A nanobody against a DUF6514 family protein

The binder covers a surface made of strands, a short loop and the helical stretch beside it, where exposed hydrophobic side chains lie among charged ones. The target is a DUF6514 family protein from Eubacteriales, possibly a single domain of it, and the binder is a 125-residue nanobody.

Target sequence: MIRYRAEKRTFQAENATPYESYCLSCERNGTLILQIADLSFSGPSVEQLAEQCNRLGLSPLHLRDVAEDFLAQGLSDGTPL

Starting binder: QVQLVESGGGSVQAGGSLRLSCAASGNTDSIDDMGWFRQGPGKEREGVASIDIDDGSTYYTDSVKGRFTISQDNAKNTIYLQMNSLKPEDTAMYFCAGLVYDPGTGNYDNAETYWGRGTQVTVSS

A model of the two together, with the target as the first chain:
Amino acid sequence: MIRYRAEKRTFQAENATPYESYCLSCERNGTLILQIADLSFSGPSVEQLAEQCNRLGLSPLHLRDVAEDFLAQGLSDGTPL
Amino acid sequence: QVQLVESGGGSVQAGGSLRLSCAASGNTDSIDDMGWFRQGPGKEREGVASIDIDDGSTYYTDSVKGRFTISQDNAKNTIYLQMNSLKPEDTAMYFCAGLVYDPGTGNYDNAETYWGRGTQVTVSS
């Protein structure tokens, strides 16, 4: 029902070279309902976070706090929550 | 737009029980998820439990699983948190929260969380 996954997206600020980064996407019944964009350049780190969110059955209500904790621990740490 | 009012906090001894309520008012048809957060002394706010208003799916943080139960009464726009087997570590200000989002939009920064003012729960040894 609720699923989290890492999703690679391309980003570009005005007058800048495009770059790729990974997002943490939240889907309900296959529909994207919430996304934390541009979370890390490390696909494996965001994939690990998504797997933890799925294992915990994380509610979308708590997603922003989880993302903030991930960023506070560093982009390459991979430690969730 | 949406207002949340908590009640039911208080002081109990370890092992005791409390039941929190959160009544929603205003544009309540737009609320997609509701739940509880808590903040203990000197700690960051953490999620406790939540419920999907439409399908009734529930979520609990590991530290409360088996002890806390979230439920809803849609006729009253109210959620409840039954807290059993309380521990001193559960001492915190408990906040009700509601999430509003617009399915199908690409702008997820417009999803909005509404907060109540909080109700204090104190569990003594």

All structures and outcomes here are computational predictions, and none has been tested by experiment. Numbering is sequential along each chain and follows no antibody scheme.

At the start, the binder's CDR3 lies against target Leu32 to Gln35 and reaches Pro60 and Leu61. CDR2 covers target Gly57 to His62, while acidic residues in CDR1 and CDR2 pair with target Arg28. The framework meets target Leu61, His62 and Asp65. Each round makes one change to the working design, the best binder so far.

1. Binder Ser50, in CDR2, hydrogen-bonds to target Ser59 and rests against Leu61. Does p.Ser50Tyr enhance predicted binding? No, it reduces it, and serine stays. The variant has no reliable modelled pose, so its contacts are unknown. A plausible reading is that the ring cannot fit where a small hydroxyl side chain sits close to the target.

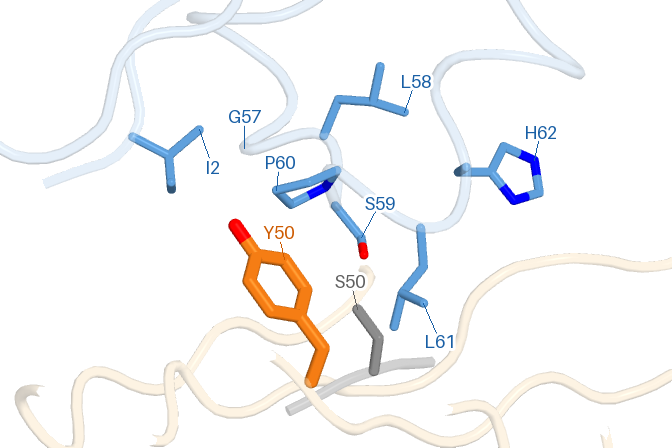
The change p.Ser50Tyr near target Ser59, Leu61 and His62, with the old side chain gray, the new one orange and target residues blue. In every panel, a dashed line is a polar contact in that particular model; some don't hold up in repeat predictions, and the text doesn't count them.

2. Binder Tyr108, in CDR3, lies along target Leu32 to Gln35. Would p.Tyr108Arg hurt how the binder sticks? No, the prediction shows no real effect, and tyrosine is retained. The arginine touches target Leu32 and Gln35, makes a backbone hydrogen bond with Gln35 and forms a salt bridge with Glu7. It also lies against the like-charged target Arg9, which may cancel the gain.

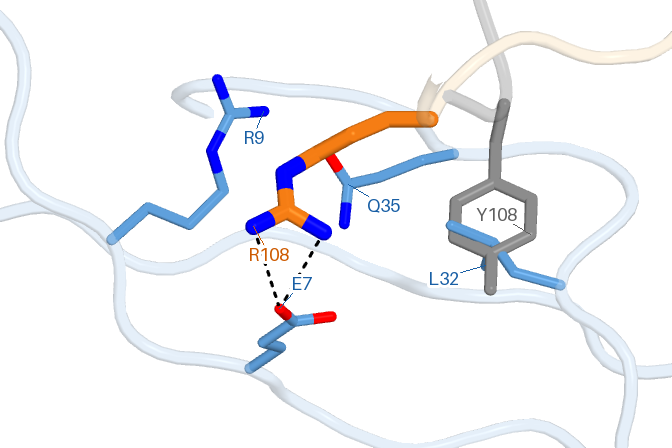
The change p.Tyr108Arg with target Glu7, Arg9, Leu32 and Gln35.

3. Binder Gly106, in CDR3, has no steady contact with the target. Is the p.Gly106Val variant expected to bind worse? No, better, and it becomes the working design. Valine packs against target Leu32, Ile33 and Leu34, and its backbone hydrogen-bonds with that of Gln35. Binder Tyr101 gains target Leu34, while binder Tyr108 trades Leu32 for Ile36 and Leu63. Valine favors an extended backbone, so it probably helps the loop pair with the strand while covering hydrophobic surface.

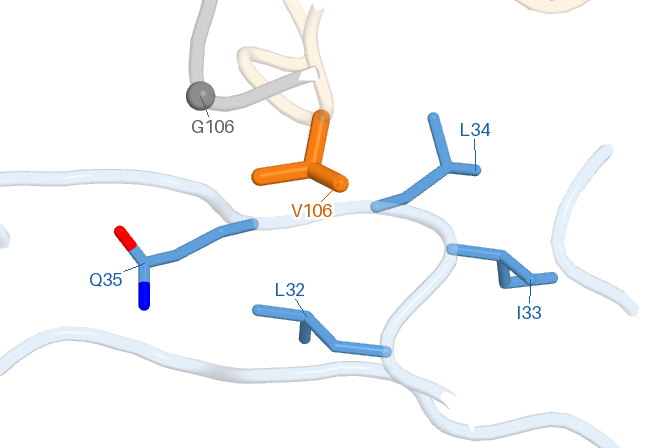
The change p.Gly106Val beside target Leu32 to Gln35.

4. Binder Thr113, in CDR3, only grazes target Leu61. Would p.Thr113Tyr make a stronger or a weaker candidate? Neither; it is predicted to be about equivalent and is not kept. The ring reaches target Leu61 and Arg64, but binder Val106 loses its contact with target Leu34. Packing gained in one place may simply be paid for in another.

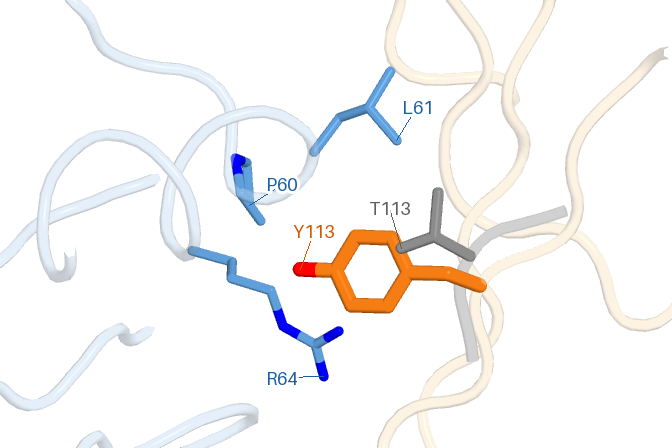
The change p.Thr113Tyr near target Pro60, Leu61 and Arg64.

5. Binder Ser50 still supplies its hydrogen bond to target Ser59, next to Leu61. Relative to the working design, would p.Ser50Ile be expected to raise or lower binding? Lower it, and by a lot, so serine stays. As with tyrosine, no trustworthy pose emerges. Both replacements are larger and lack serine's short reach to a hydroxyl, which suggests a tight site that needs a small polar residue.

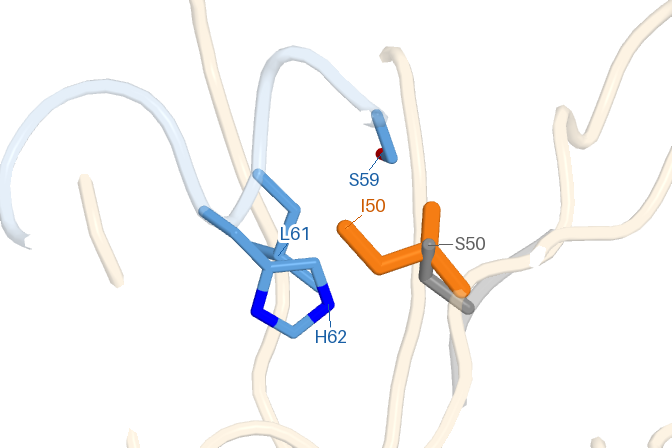
The change p.Ser50Ile near target Ser59, Leu61 and His62.

6. Binder Asp54, in CDR2, forms a salt bridge with target Arg28. Before p.Asp54Tyr goes on an order sheet, does it hurt predicted binding? Yes, binding suffers in the model, and aspartate remains. Tyrosine hardly reaches the arginine. Binder Tyr108 gains a backbone hydrogen bond to target Arg64, but that apparently does not make up for the lost charge pair.

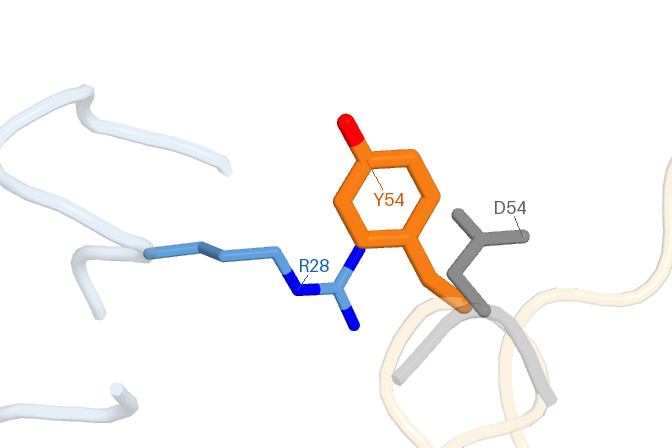
The change p.Asp54Tyr with target Arg28.

7. Binder Val106 sits against target Leu32, Ile33 and Leu34 and pairs its backbone with Gln35. Does p.Val106Ile enhance binding in the model? No, it reduces it, so valine is kept. Isoleucine preserves the backbone bond but packs against target Leu32 alone. The site seems sensitive to size: glycine offers nothing to pack, while one carbon more than valine may prevent close seating.

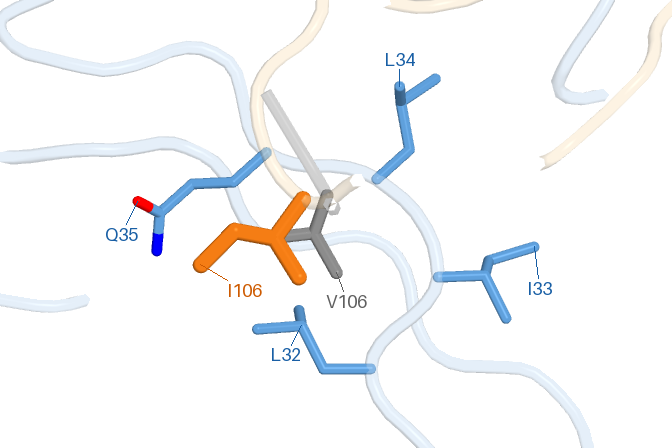
The change p.Val106Ile beside target Leu32 to Gln35.

8. Binder Asp33, in CDR1, pairs with target Arg28 in the starting design but now only brushes Ser59, Pro60 and Leu61. Would p.Asp33Met hurt the binder's hold? No, it likely has no real effect, according to the prediction, and it is not adopted. Methionine packs against target Pro60. Meanwhile binder Tyr59 loses target His62, and binder Val106 loses target Leu32 and Ile33, which may offset the new contact.

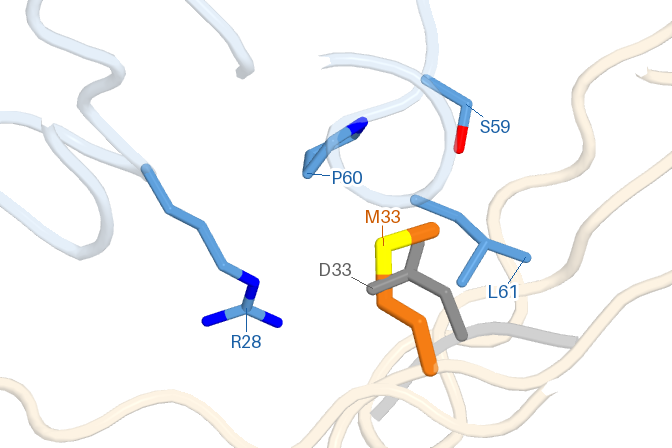
The change p.Asp33Met near target Arg28, Ser59, Pro60 and Leu61.

9. Binder Tyr101, in CDR3, rests on target Ile33 and Leu34. Is the p.Tyr101Ile variant going to bind worse? No, it is predicted to bind better and becomes the working design. Isoleucine touches the same residues, and binder Asp54 loses its salt bridge with target Arg28, so the contacts alone do not explain the gain. A compact aliphatic side chain may just fit this hydrophobic spot more closely.

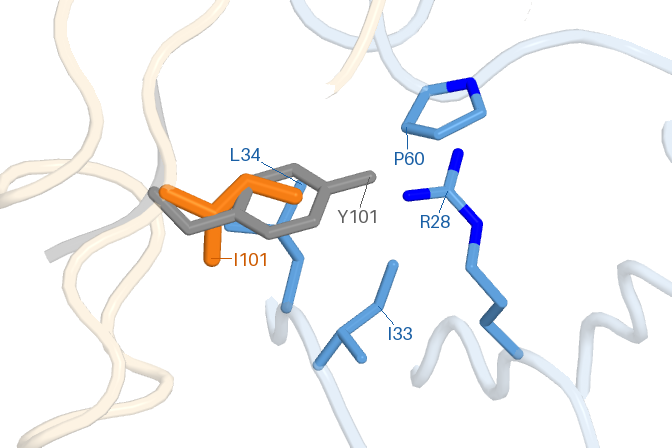
The change p.Tyr101Ile with target Arg28, Ile33, Leu34 and Pro60.

10. Binder Tyr59, in CDR2, spreads over target Leu56, Gly57, Leu58, Ser59 and His62. Would p.Tyr59Asn give a stronger or a weaker candidate? Much weaker, the prediction suggests, and tyrosine stays. Asparagine makes only a hydrogen bond to the backbone of target Gly57, and binder Ser50 loses its hold on target Ser59 and Leu61. The broad ring probably both covers the target loop and keeps its neighbor in position.

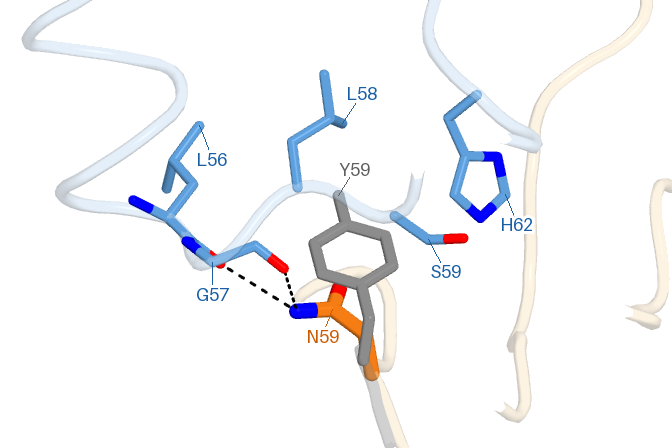
The change p.Tyr59Asn against target Leu56 to Ser59 and His62.

11. Binder Ala97, at the base of CDR3, makes only faint contact with target Leu61. Would p.Ala97Tyr be expected to raise or lower binding? Lower it sharply, so alanine is retained. The model cannot place the variant with confidence. Faint contact need not mean spare room, and a ring here could crowd target Leu61 or the binder's own neighboring residues.

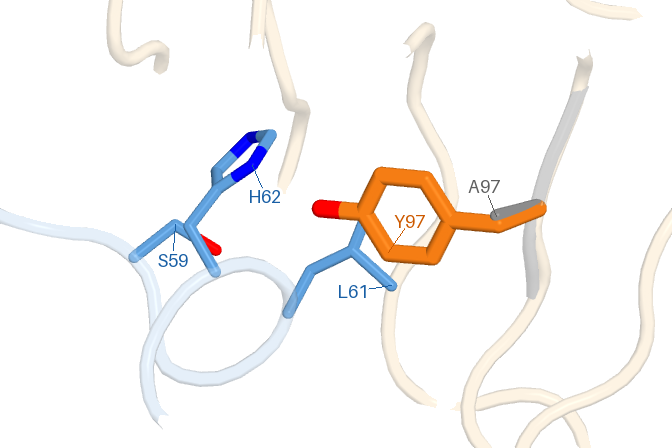
The change p.Ala97Tyr near target Ser59, Leu61 and His62.

12. In the current working design, binder Asp33 again forms a salt bridge with target Arg28. Does p.Asp33Tyr hurt predicted binding? No, it actually helps, and the change is carried forward. Tyrosine packs against target Pro60, while binder Asp55 takes up a salt bridge with Arg28. Aromatic rings stack well on proline, so the design probably gains packing while keeping the arginine paired.

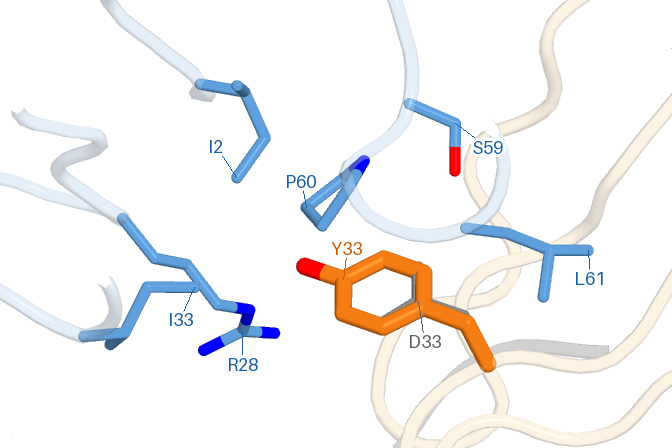
The change p.Asp33Tyr near target Arg28, Ser59, Pro60 and Leu61.

13. Binder Tyr33 now lies against target Pro60. Does p.Tyr33Val enhance predicted binding? No, it greatly reduces it, and tyrosine stays. Valine touches target Leu61 and leaves Pro60. Binder Tyr108 gains a hydrogen bond to the Pro60 backbone and binder Asp109 a salt bridge with target Arg64, but neither rescues the design. A short, branched side chain seems a poor substitute for the ring.

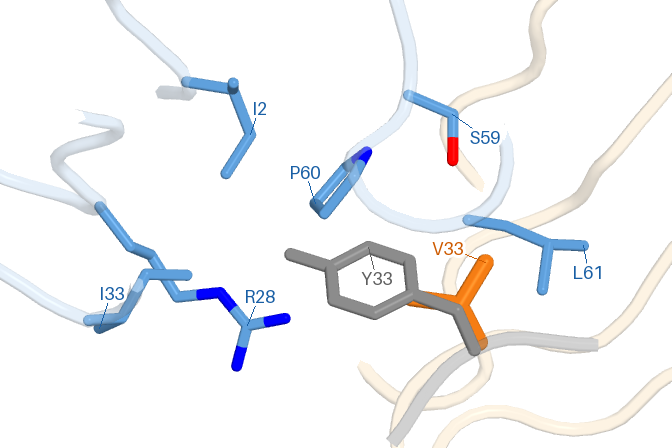
The change p.Tyr33Val near target Arg28, Pro60 and Leu61.

14. With binder Tyr33 still on target Pro60, would p.Tyr33Ile hurt how the binder sticks? Yes, it is predicted to hurt badly and is dropped. Isoleucine touches target Pro60 and Leu61, but binder Asp55 loses its salt bridge with target Arg28. Reaching the proline is evidently not enough. Valine and isoleucine both branch close to the backbone, a shape that may sit awkwardly here, whereas the unbranched methionine is tolerated in place of aspartate.

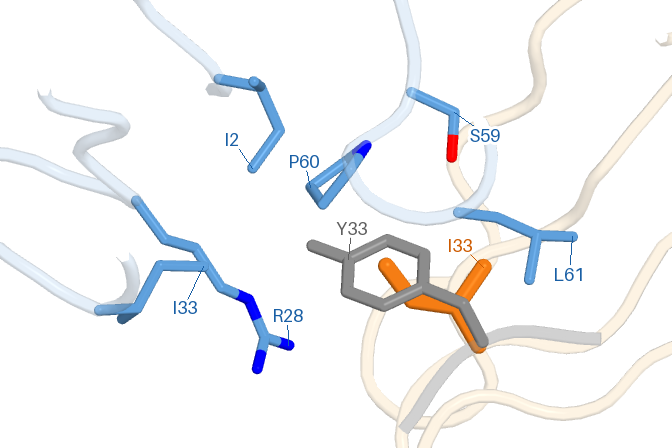
The change p.Tyr33Ile near target Arg28, Pro60 and Leu61.

15. Binder Gly35, in CDR1, is only just in contact with target Leu61. Is the p.Gly35Arg variant expected to bind worse? Yes, far worse, so glycine remains. No dependable pose is found. Having no side chain, glycine probably leaves room for target Leu61, and arginine would push both bulk and charge into that hydrophobic space.

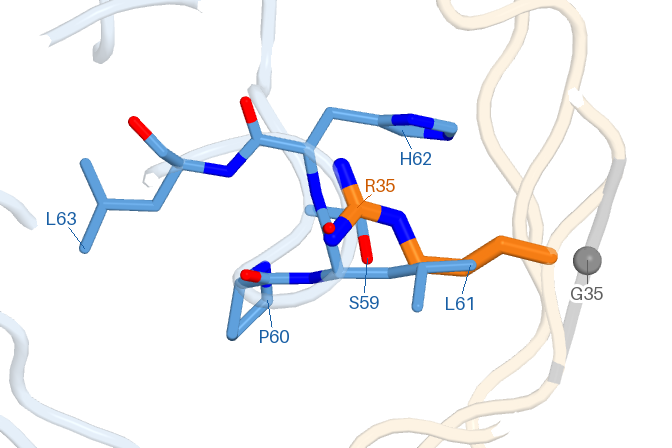
The change p.Gly35Arg near target Ser59 to Leu63.

16. Binder Asp55, in CDR2, forms a salt bridge with target Arg28. Would p.Asp55Thr be a stronger or a weaker candidate? Weaker, by the prediction, and aspartate is kept. Threonine scarcely contacts the arginine. Its neutral hydroxyl presumably cannot replace the attraction of a carboxylate.

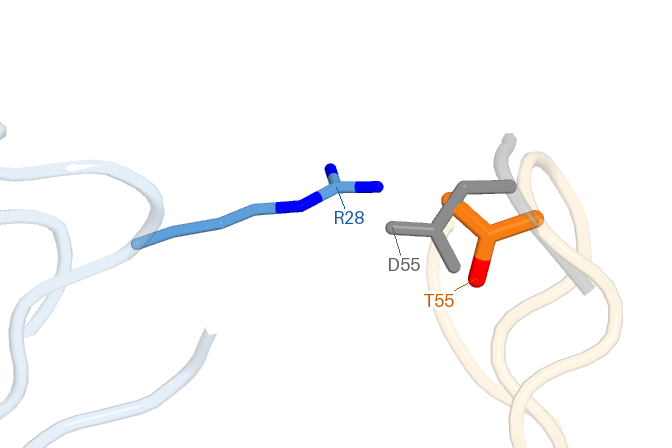
The change p.Asp55Thr with target Arg28.

17. Binder Asp52, also in CDR2, makes another salt bridge with target Arg28. Would p.Asp52Pro be expected to raise or lower binding? Lower it, most likely, and the change is set aside. Proline has no lasting contact with the target. Loss of the charge pair is the simplest explanation, although proline's rigid backbone could also distort the loop.

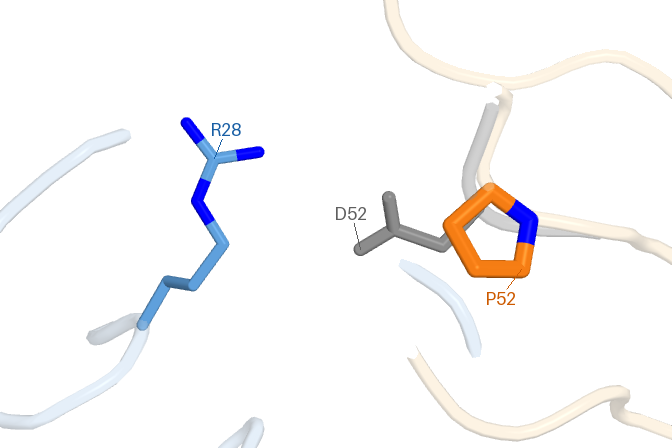
The change p.Asp52Pro with target Arg28.

18. Binder Tyr33 meets target Pro60 with a ring that carries a hydroxyl. Before ordering p.Tyr33Phe, should we expect it to hurt binding? Yes, predicted binding suffers, and tyrosine stays. Phenylalanine still packs against Pro60, but binder Tyr59 shifts toward target Ile2 and loses Gly57, Leu58 and His62. The hydroxyl may help maintain the pose, though no hydrogen bond from it to the target is seen.

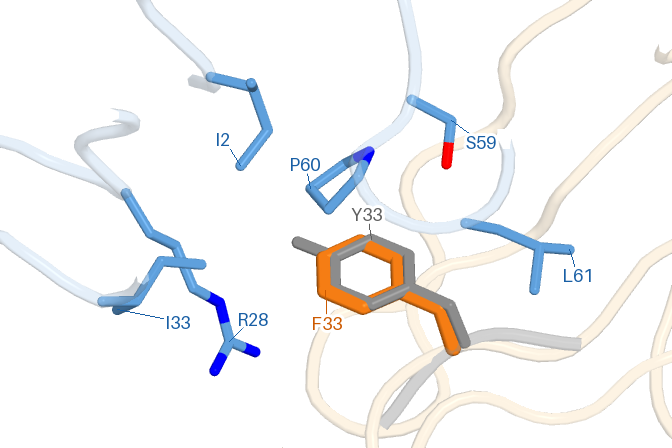
The change p.Tyr33Phe near target Ile2, Arg28, Ser59 and Pro60.

The best design overall carries p.Gly106Val, p.Tyr101Ile and p.Asp33Tyr. It is predicted to bind far better than the starting nanobody, and its interface is modelled with confidence.

Final binder: QVQLVESGGGSVQAGGSLRLSCAASGNTDSIDYMGWFRQGPGKEREGVASIDIDDGSTYYTDSVKGRFTISQDNAKNTIYLQMNSLKPEDTAMYFCAGLVIDPGTVNYDNAETYWGRGTQVTVSS

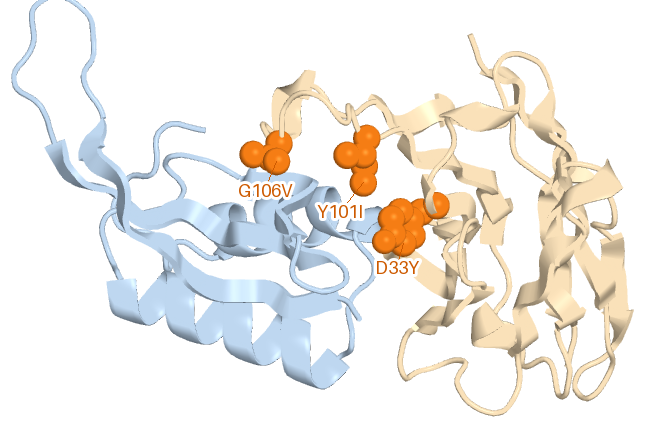
The whole final complex, with the target pale blue, the binder pale orange and the side chains that differ from the start as orange spheres.

Along the target strand from Leu32 to Gln35, the predictions favor compact hydrophobic side chains on the binder: isoleucine at 101 and valine at 106, with the backbones of 106 and 108 bonded to target Gln35. Over target Pro60 they favor tyrosine at binder position 33, ahead of phenylalanine and well ahead of valine or isoleucine. Across the target loop they favor the broad ring of binder Tyr59, supported by the small hydroxyl side chain of binder Ser50.

Target Arg28 is best served in the models by aspartates at binder positions 52 and 55, and replacing binder Asp54 is also unfavorable while it holds that pairing. Binder Phe37 and Leu99 cover target Leu61, and binder Arg45 pairs with target Asp65, though no round tests these residues.

Above all, the predictions argue against bulk at binder positions 35, 50 and 97, around target Leu61. They also disfavor enlarging binder Val106, shrinking binder Tyr59 or removing the acids that pair with target Arg28.